# Single-residue variants of a nanobody against UPF0102 protein C814_00649

The binder covered a surface of the bacterial UPF0102 protein C814_00649 formed by a helix, the strand that follows it and a short helical stretch from later in the chain. This surface mixed nonpolar side chains with arginines, glutamates and a lysine.

Target sequence: MATTRQRGALGEAFACARLLEDGYRILERNWRSGKSEIDLIAQKGNVIAFIEVKTRAQDGWCTPSQALARSQQRRIILAAVAYLRGKGIYNTGMFQPRFDLFEVVTACAGSPEVVRYRHLTSAYDTEGFDVFI

Starting nanobody (VHH) sequence: EVQLVESGGGVVQPGGSLRLSCAASGFTSSINATDWYRQAAGIERELIASIFYDGFTAYVDSVKGRFTISRDNSENTMYLQMNSLRAEDTGLYYCASRPWGEPPFGRDDDYWGQGTLVTVSS

Modelled complex:
């Protein structure tokens, strides 16, 4: 039976494959800033997407499209700012930051088989957080 | 500065196998990830597989299960093992390496090899 960590790793690997298929290249996996972590950072053209991957079994009573808590959104936004500053591209106008959710649904708790997924682009933004990006 | 040289291309029948090599020289410690691209006639290059410094690999669906990317750090060489080849796999195969710590760039900022031709014909 797959653990929560194993399911997360399976979901991330699946998301990476789908992102490559959609023309992205993966810049970072599990990138950390302090205590915050961004699951995937990917690029397509001038877009830099900061992507959270949510993985659930199909027989769960909750849908995988549950919104990220606003506290989690804030942490990811601040980590994204740290990333962009560290790369020297923060607020330069050269790239479009975007915050995405990638949802993955497996056939059941013990199965690595993915039965559906959705890449929700622009799932949230900085509105309502006192943060410029 | 990194130089990449591909080799191993050739003519093969459908169902056959080839192993491509991408030999890197120069400042190879500056490489974060290495990618394989495929370019069929009249089509833009498409990214088909990546390998990261930590050994993580990712593949597009059209090659998953048939192609395997690997790396020999002692030789600074990356490989693409291609099995169960199909006519649609015909094209020029390029390796490209992405530098450590660099901002996201267009693919023109990567280090590129010259390409090696793979022809799958019945």
């Amino acid at each position: 039976m797959a653990t929560t960590r194993q399911r997360g790793a399976l979901g991330e690997a699946f998301a990476c494959a789908r992102l490559l298929e959609d023309g992205y290249r993966i810049l970072e996996r599990n990138w950390r800033s302090g205590k915050s972590e961004i699951d995937l950072i990917a690029q397509k053209g001038n877009v830099i997407a900061f992507i959270e991957v949510k993985t659930r079994a199909q027989d769960g009573w909750c849908t995988p499209s549950q919104a990220l808590a606003r506290s989690q959104q804030r942490r990811i936004i601040l980590a994204a700012v740290a990333y962009l500053r560290g790369k020297g591209i923060y607020n330069t106008g050269m790239f479009q930051p975007r915050f995405d959710l990638f949802e993955v649904v497996t056939a059941c708790a013990g199965s690595p088989e993915v039965v559906r997924y959705r890449h929700l682009t622009s799932a949230y933004d900085t509105e309502g957080f006192d943060v410029f990006i | 500065e990194v130089q990449l040289v591909e080799s191993g291309g050739g003519v093969v029948q459908p169902g056959g196998s080839l192993r491509l090599s991408c030999a890197a020289s120069g400042f190879t410690s500056s490489i974060n990830a290495t990618d394989w691209y495929r370019q069929a006639a009249g089509i833009e290059r498409e990214l088909i597989a990546s390998i990261f410094y930590d050994g993580f690999t990712a593949y597009v669906d059209s090659v998953k299960g048939r192609f395997t990317i690997s790396r020999d750090n002692s030789e600074n060489t990356m490989y693409l093992q291609m099995n169960s080849l199909r006519a649609e796999d015909t094209g020029l195969y390029y390796c490209a390496s992405r530098p450590w710590g660099e901002p996201p760039f267009g693919r023109d900022d990567d280090y590129w090899g010259q390409g090696t031709l793979v022809t799958v014909s019945s």

Residues were numbered sequentially along each chain rather than by an antibody scheme. Each variant introduced one replacement into the running best and was compared with it. All structures and binding effects were estimated by computation, and confirming them would require experiments.

## 1. D110E

Asp110, in the binder's CDR3 loop, formed a salt bridge with target Arg25. Lengthening it to glutamate gave a predicted gain in binding, and the variant became the running best.

Glu110 kept the salt bridge and also lay against target Arg25, while binder Asp109 gained a salt bridge to the same arginine. The extra methylene probably let the side chain rest along the arginine without giving up the charge pairing.

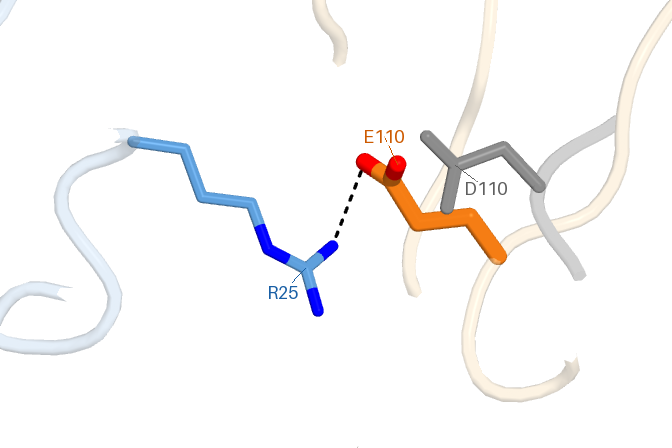
D110E beside target Arg25, with the old side chain in gray, the new one in orange and the target in blue. Only one of the repeated predictions is pictured each time, with dashes for its possible hydrogen bonds; the discussion ignores those that don't recur across predictions.

## 2. P104F

Phenylalanine replaced Pro104 of CDR3, which rested against target Ile89. A large predicted loss followed, and proline was retained.

The variant could not be placed reliably on the target, leaving its contacts unknown. The bulky ring may have been hard to accommodate, or the loop may have depended on proline's restricted backbone.

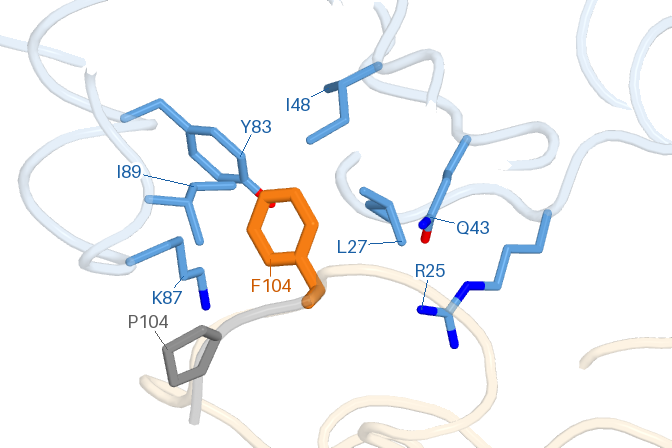
P104F laid onto the earlier design's pose, with target residues including Leu27, Lys87 and Ile89.

## 3. F52S

In CDR2, Phe52 lay against Ile26 of the target strand and was changed to serine. The result was a large predicted loss, so the running best stood.

No dependable model of the complex emerged. A small polar side chain was probably unable to cover the isoleucine's nonpolar surface as the ring had.

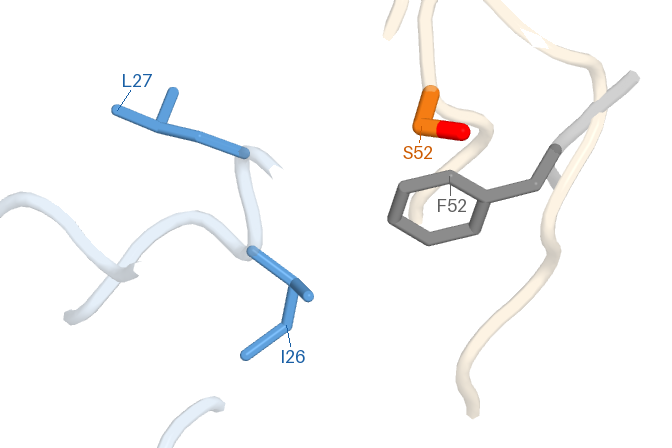
F52S with target Ile26 and Leu27.

## 4. F105P

Proline replaced Phe105 of CDR3, whose ring contacted target Leu27, Ile48, Lys87, Ile89 and Phe95. This produced a predicted gain and was carried forward with D110E.

Pro105 sat against target Arg25, and its backbone formed a hydrogen bond with target Gln43. The salt bridge from binder Asp109 to target Arg25 disappeared. Proline may have held the loop in a shape better suited to the strand, which, together with the hydrogen bond, could have outweighed the lost aromatic packing.

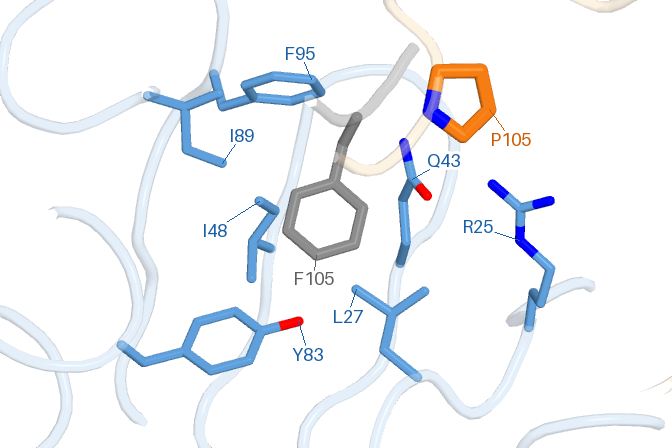
F105P among target residues including Arg25, Leu27, Gln43 and Ile89.

## 5. N32R

Asn32 of CDR1, which only grazed target Leu27 and Glu28, was changed to arginine. The variant showed a predicted gain, making N32R/F105P/D110E the running best.

Arg32 formed a salt bridge with target Glu28 and a hydrogen bond to the backbone of target Leu27. It also came near the like charge of target Lys87, and binder Pro104 lost its contact with target Ile89. Arginine's reach and positive charge apparently added more at the strand than these changes cost.

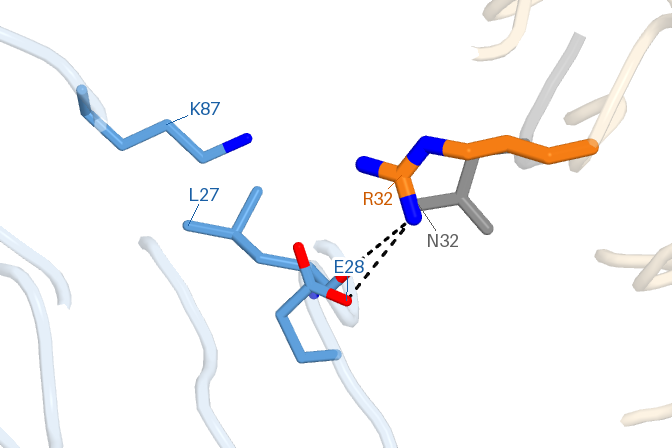
N32R with target Leu27, Glu28 and Lys87.

## 6. F52E

Binder Phe52, by now in contact with both Ile26 and Arg29 of the target, was replaced by glutamate. The predicted loss was large, and phenylalanine stayed.

The binding orientation was uncertain. Although glutamate could in principle pair with the arginine, it probably shared serine's drawback of offering too little nonpolar surface to the strand.

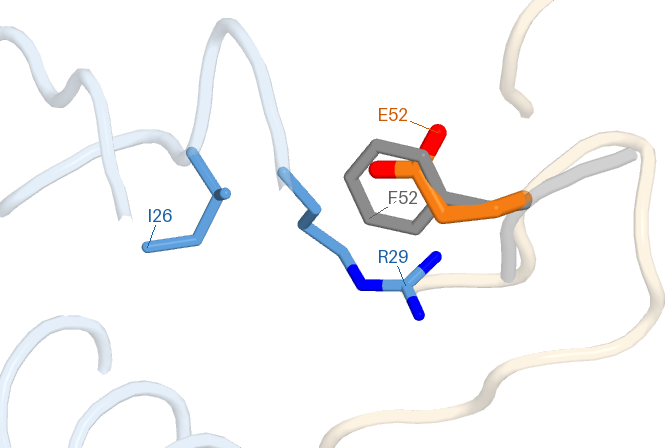
F52E superimposed on the earlier design's pose, with target Ile26 and Arg29.

## 7. F56E

Glutamate replaced Phe56 of CDR2, which touched Ala13 and Cys16 on the target helix and Arg29 on the target strand. The variant was set aside after a large predicted loss.

Its contacts could not be assigned. The ring had spanned helix and strand, and a carboxylate there would likely have had to shed water without reproducing that packing.

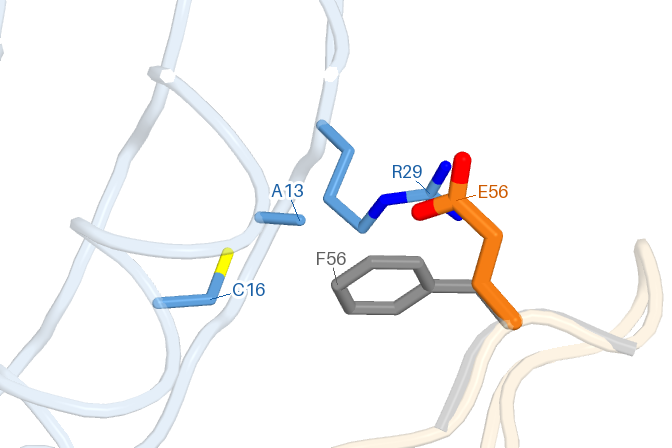
F56E laid onto the earlier design's pose, with target Ala13, Cys16 and Arg29.

## 8. E102P

Glu102 of CDR3 made only glancing contact with target Gly86 and Lys87 and was changed to proline. Predicted binding was essentially unchanged, and the replacement was not kept.

Pro102 had no persistent contact with the target. The glutamate had presumably contributed little, and the loop seemed to tolerate a stiffer backbone here.

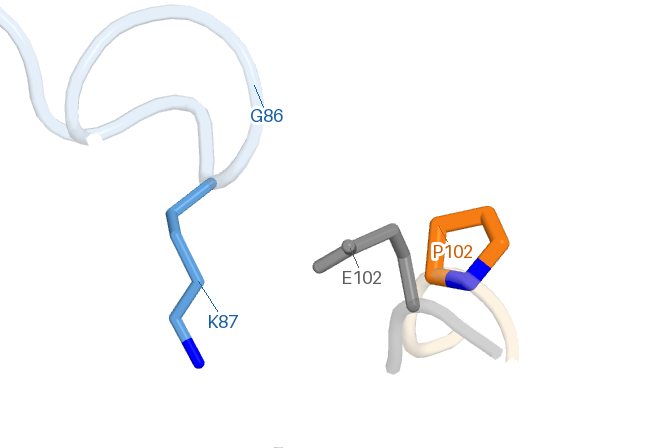
E102P near target Gly86 and Lys87.

## 9. F56T

Threonine was introduced in place of binder Phe56, the ring lying on target Ala13, Cys16 and Arg29. It caused a large predicted loss and was dropped.

The complex had no well-defined arrangement. Because threonine is neutral, the result suggested that removing the ring was costly even when no charge was added.

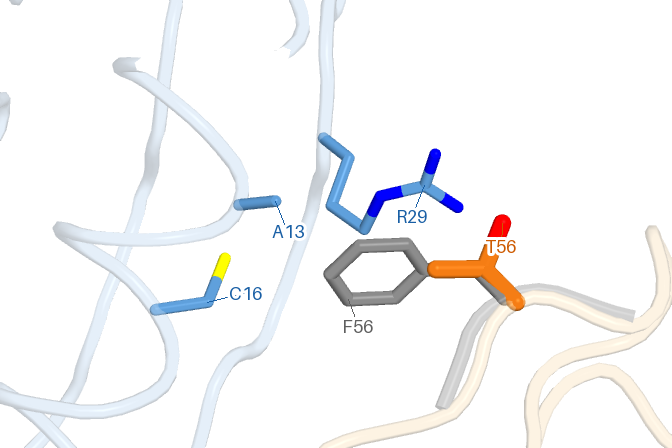
F56T overlaid on the earlier design's pose, with target Ala13, Cys16 and Arg29.

## 10. D109G

In the running best, Asp109 of CDR3 again formed a salt bridge with target Arg25. Replacing it with glycine brought neither a clear predicted gain nor a loss, so aspartate remained.

Gly109 made no lasting target contact, while binder Pro105 picked up a contact with target Leu27. The salt bridge had come and gone between designs and may have been worth little, or the new packing may have offset its removal.

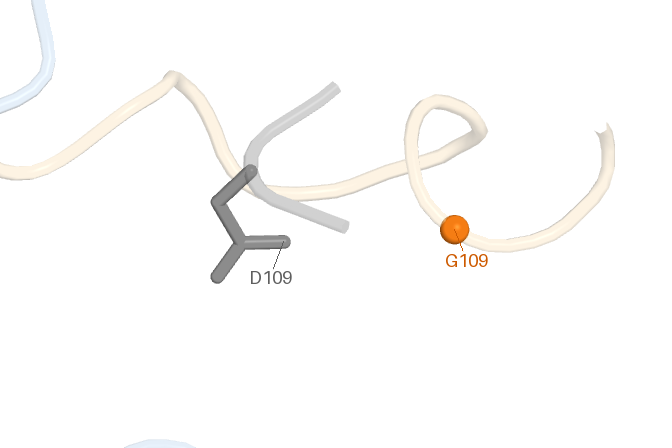
D109G with the old binder laid onto the new pose and no target residue close enough to be drawn.

## 11. F56I

Binder Phe56 was changed to isoleucine, exchanging the ring that met target Ala13, Cys16 and Arg29 for a branched aliphatic group. A large predicted loss left the running best as it was.

No trustworthy placement was obtained. Hydrophobicity alone appeared insufficient, perhaps because isoleucine lacked the ring's reach and flat face.

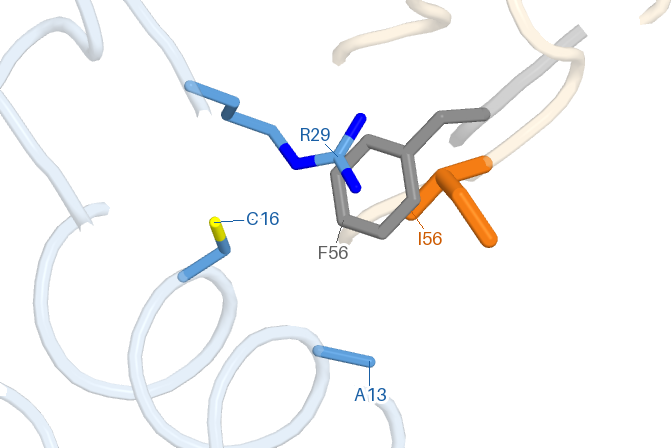
F56I with target Ala13, Cys16 and Arg29.

## 12. F56Y

Tyrosine added a hydroxyl to the ring of binder Phe56, which contacted target Ala13, Cys16 and Arg29. This too gave a large predicted loss and was not carried forward.

The variant's position on the target was unresolved. Since the ring was preserved, the hydroxyl was the likely difficulty: it may have crowded a close fit or been buried without a hydrogen-bonding partner.

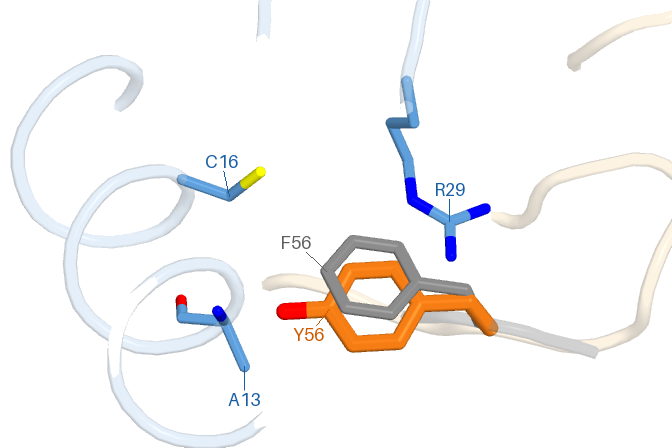
F56Y superimposed on the earlier design's pose, with target Ala13, Cys16 and Arg29.

## 13. E102L

Leucine replaced binder Glu102, which brushed target Gly86 and Lys87. The prediction stayed about level, and glutamate was retained.

Leu102 settled against target Gly86. A nonpolar contact at this edge of the site apparently added little.

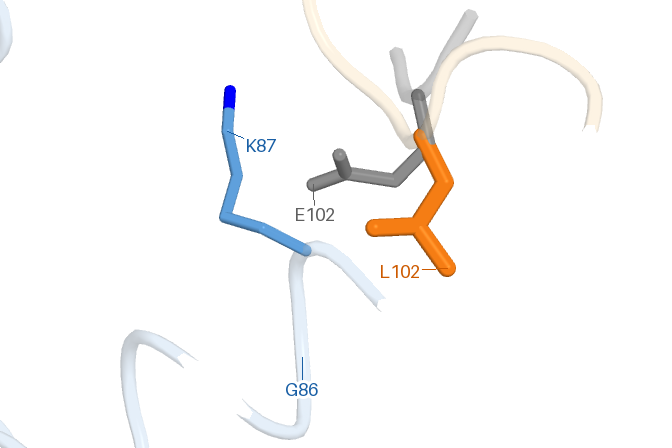
E102L beside target Gly86 and Lys87.

## 14. D54E

Asp54 of CDR2, the salt-bridge partner of target Arg29, was lengthened to glutamate. The variant incurred a large predicted loss and was discarded.

The model was too uncertain to reveal new contacts. With the charge unchanged, geometry was the probable cause. The same lengthening had helped at binder position 110, but between binder Phe52 and Phe56 there may have been room only for the shorter acid.

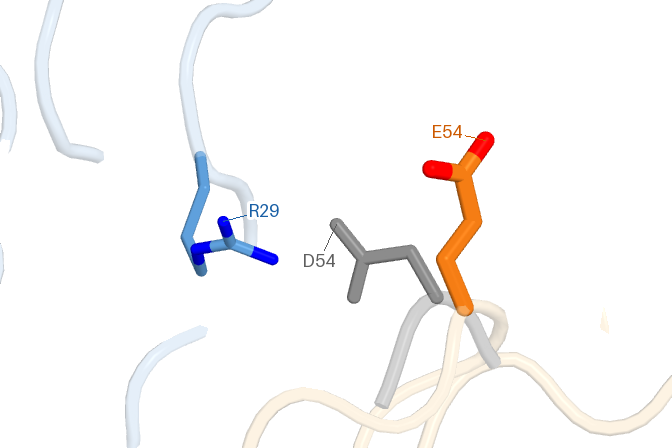
D54E laid onto the earlier design's pose, with target Arg29.

## 15. F56N

Asparagine took the place of binder Phe56 opposite target Ala13, Cys16 and Arg29. The outcome was a large predicted loss, and the running best was unaltered.

No reliable bound structure resulted. The amide, though planar, was presumably too small and polar to stand in for a phenyl ring.

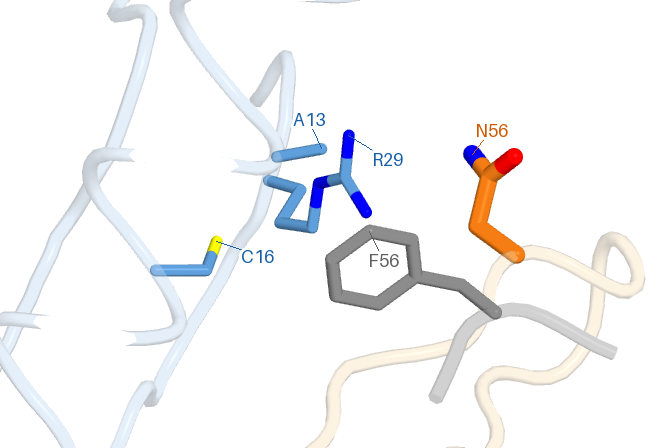
F56N with target Ala13, Cys16 and Arg29.

## 16. E102W

Binder Glu102, in marginal contact with target Gly86 and Lys87, was replaced by tryptophan. There was no appreciable change in predicted binding, and the variant was not adopted.

Trp102 lay against target Trp31, Tyr83, Gly86 and Lys87, and binder Arg32 was no longer close to that lysine. These seemingly favorable changes did not explain the neutral result. As with proline and leucine, side-chain identity appeared to matter little here.

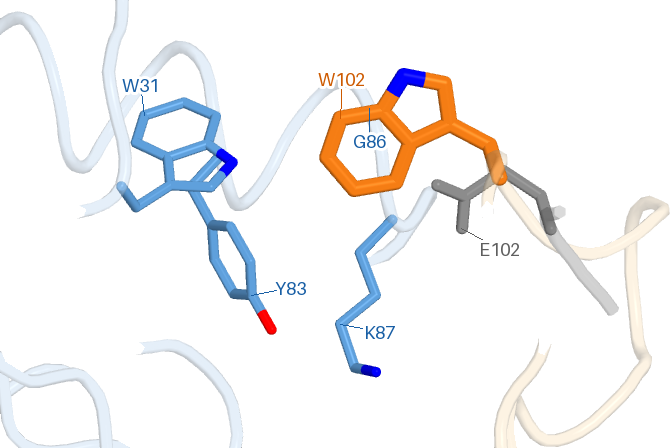
E102W with target Trp31, Tyr83, Gly86 and Lys87.

## 17. F56D

Aspartate replaced binder Phe56 where it rested on target Ala13, Cys16 and Arg29. The predicted loss was large, so phenylalanine was kept.

The binding mode remained undetermined. As with glutamate, any attraction to the arginine probably could not make up for the missing nonpolar ring.

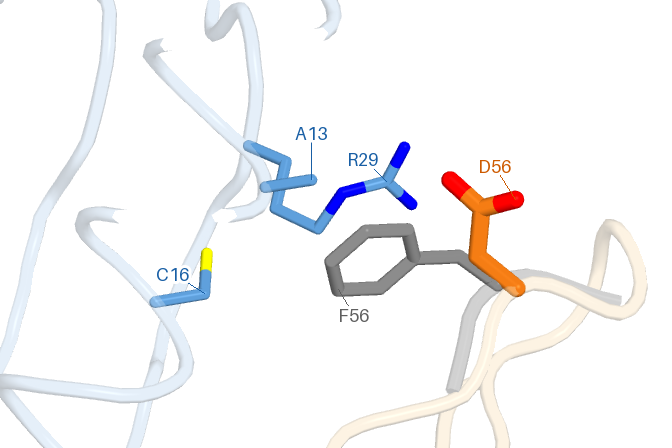
F56D overlaid on the earlier design's pose, with target Ala13, Cys16 and Arg29.

## Final design and target preferences

The best design overall was variant 5, N32R/F105P/D110E. It showed a large predicted gain over the starting nanobody, and its interface was modelled with moderate confidence.

Final sequence: EVQLVESGGGVVQPGGSLRLSCAASGFTSSIRATDWYRQAAGIERELIASIFYDGFTAYVDSVKGRFTISRDNSENTMYLQMNSLRAEDTGLYYCASRPWGEPPPGRDDEYWGQGTLVTVSS

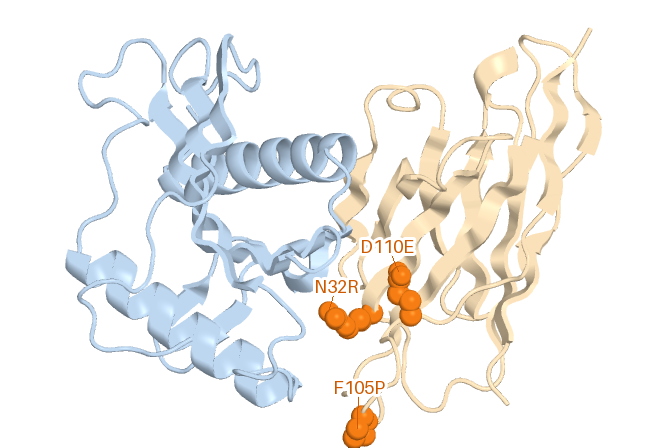
The whole final complex, with the target in pale blue, the binder in pale orange and the N32R/F105P/D110E side chains as orange spheres.

The predictions favored preserving a closely fitted CDR2: Phe52 against target Ile26 and Arg29, the short acid Asp54 paired with target Arg29, and Phe56 across target Ala13, Cys16 and Arg29. Along the target strand, they favored a long, positive side chain at binder position 32 to reach target Glu28, with prolines at binder positions 104 and 105. Glutamate was preferred to aspartate at binder position 110, although in the final model it only lay against target Arg25 and binder Asp109 supplied the salt bridge.

Other contacts were modelled but never varied. Binder Leu47, Ala58 and Val60 covered target Leu20, binder Asp61 paired with target Arg18, and binder Arg98 formed a hydrogen bond with the backbone of target Ile26.

The replacements tried at binder positions 102 and 109 made little predicted difference, even when they added or removed contacts. The changes to avoid, according to the predictions, were a small polar or acidic residue at binder position 52, a longer acid at 54, a bulky ring at 104 and every tested departure from phenylalanine at 56, including tyrosine.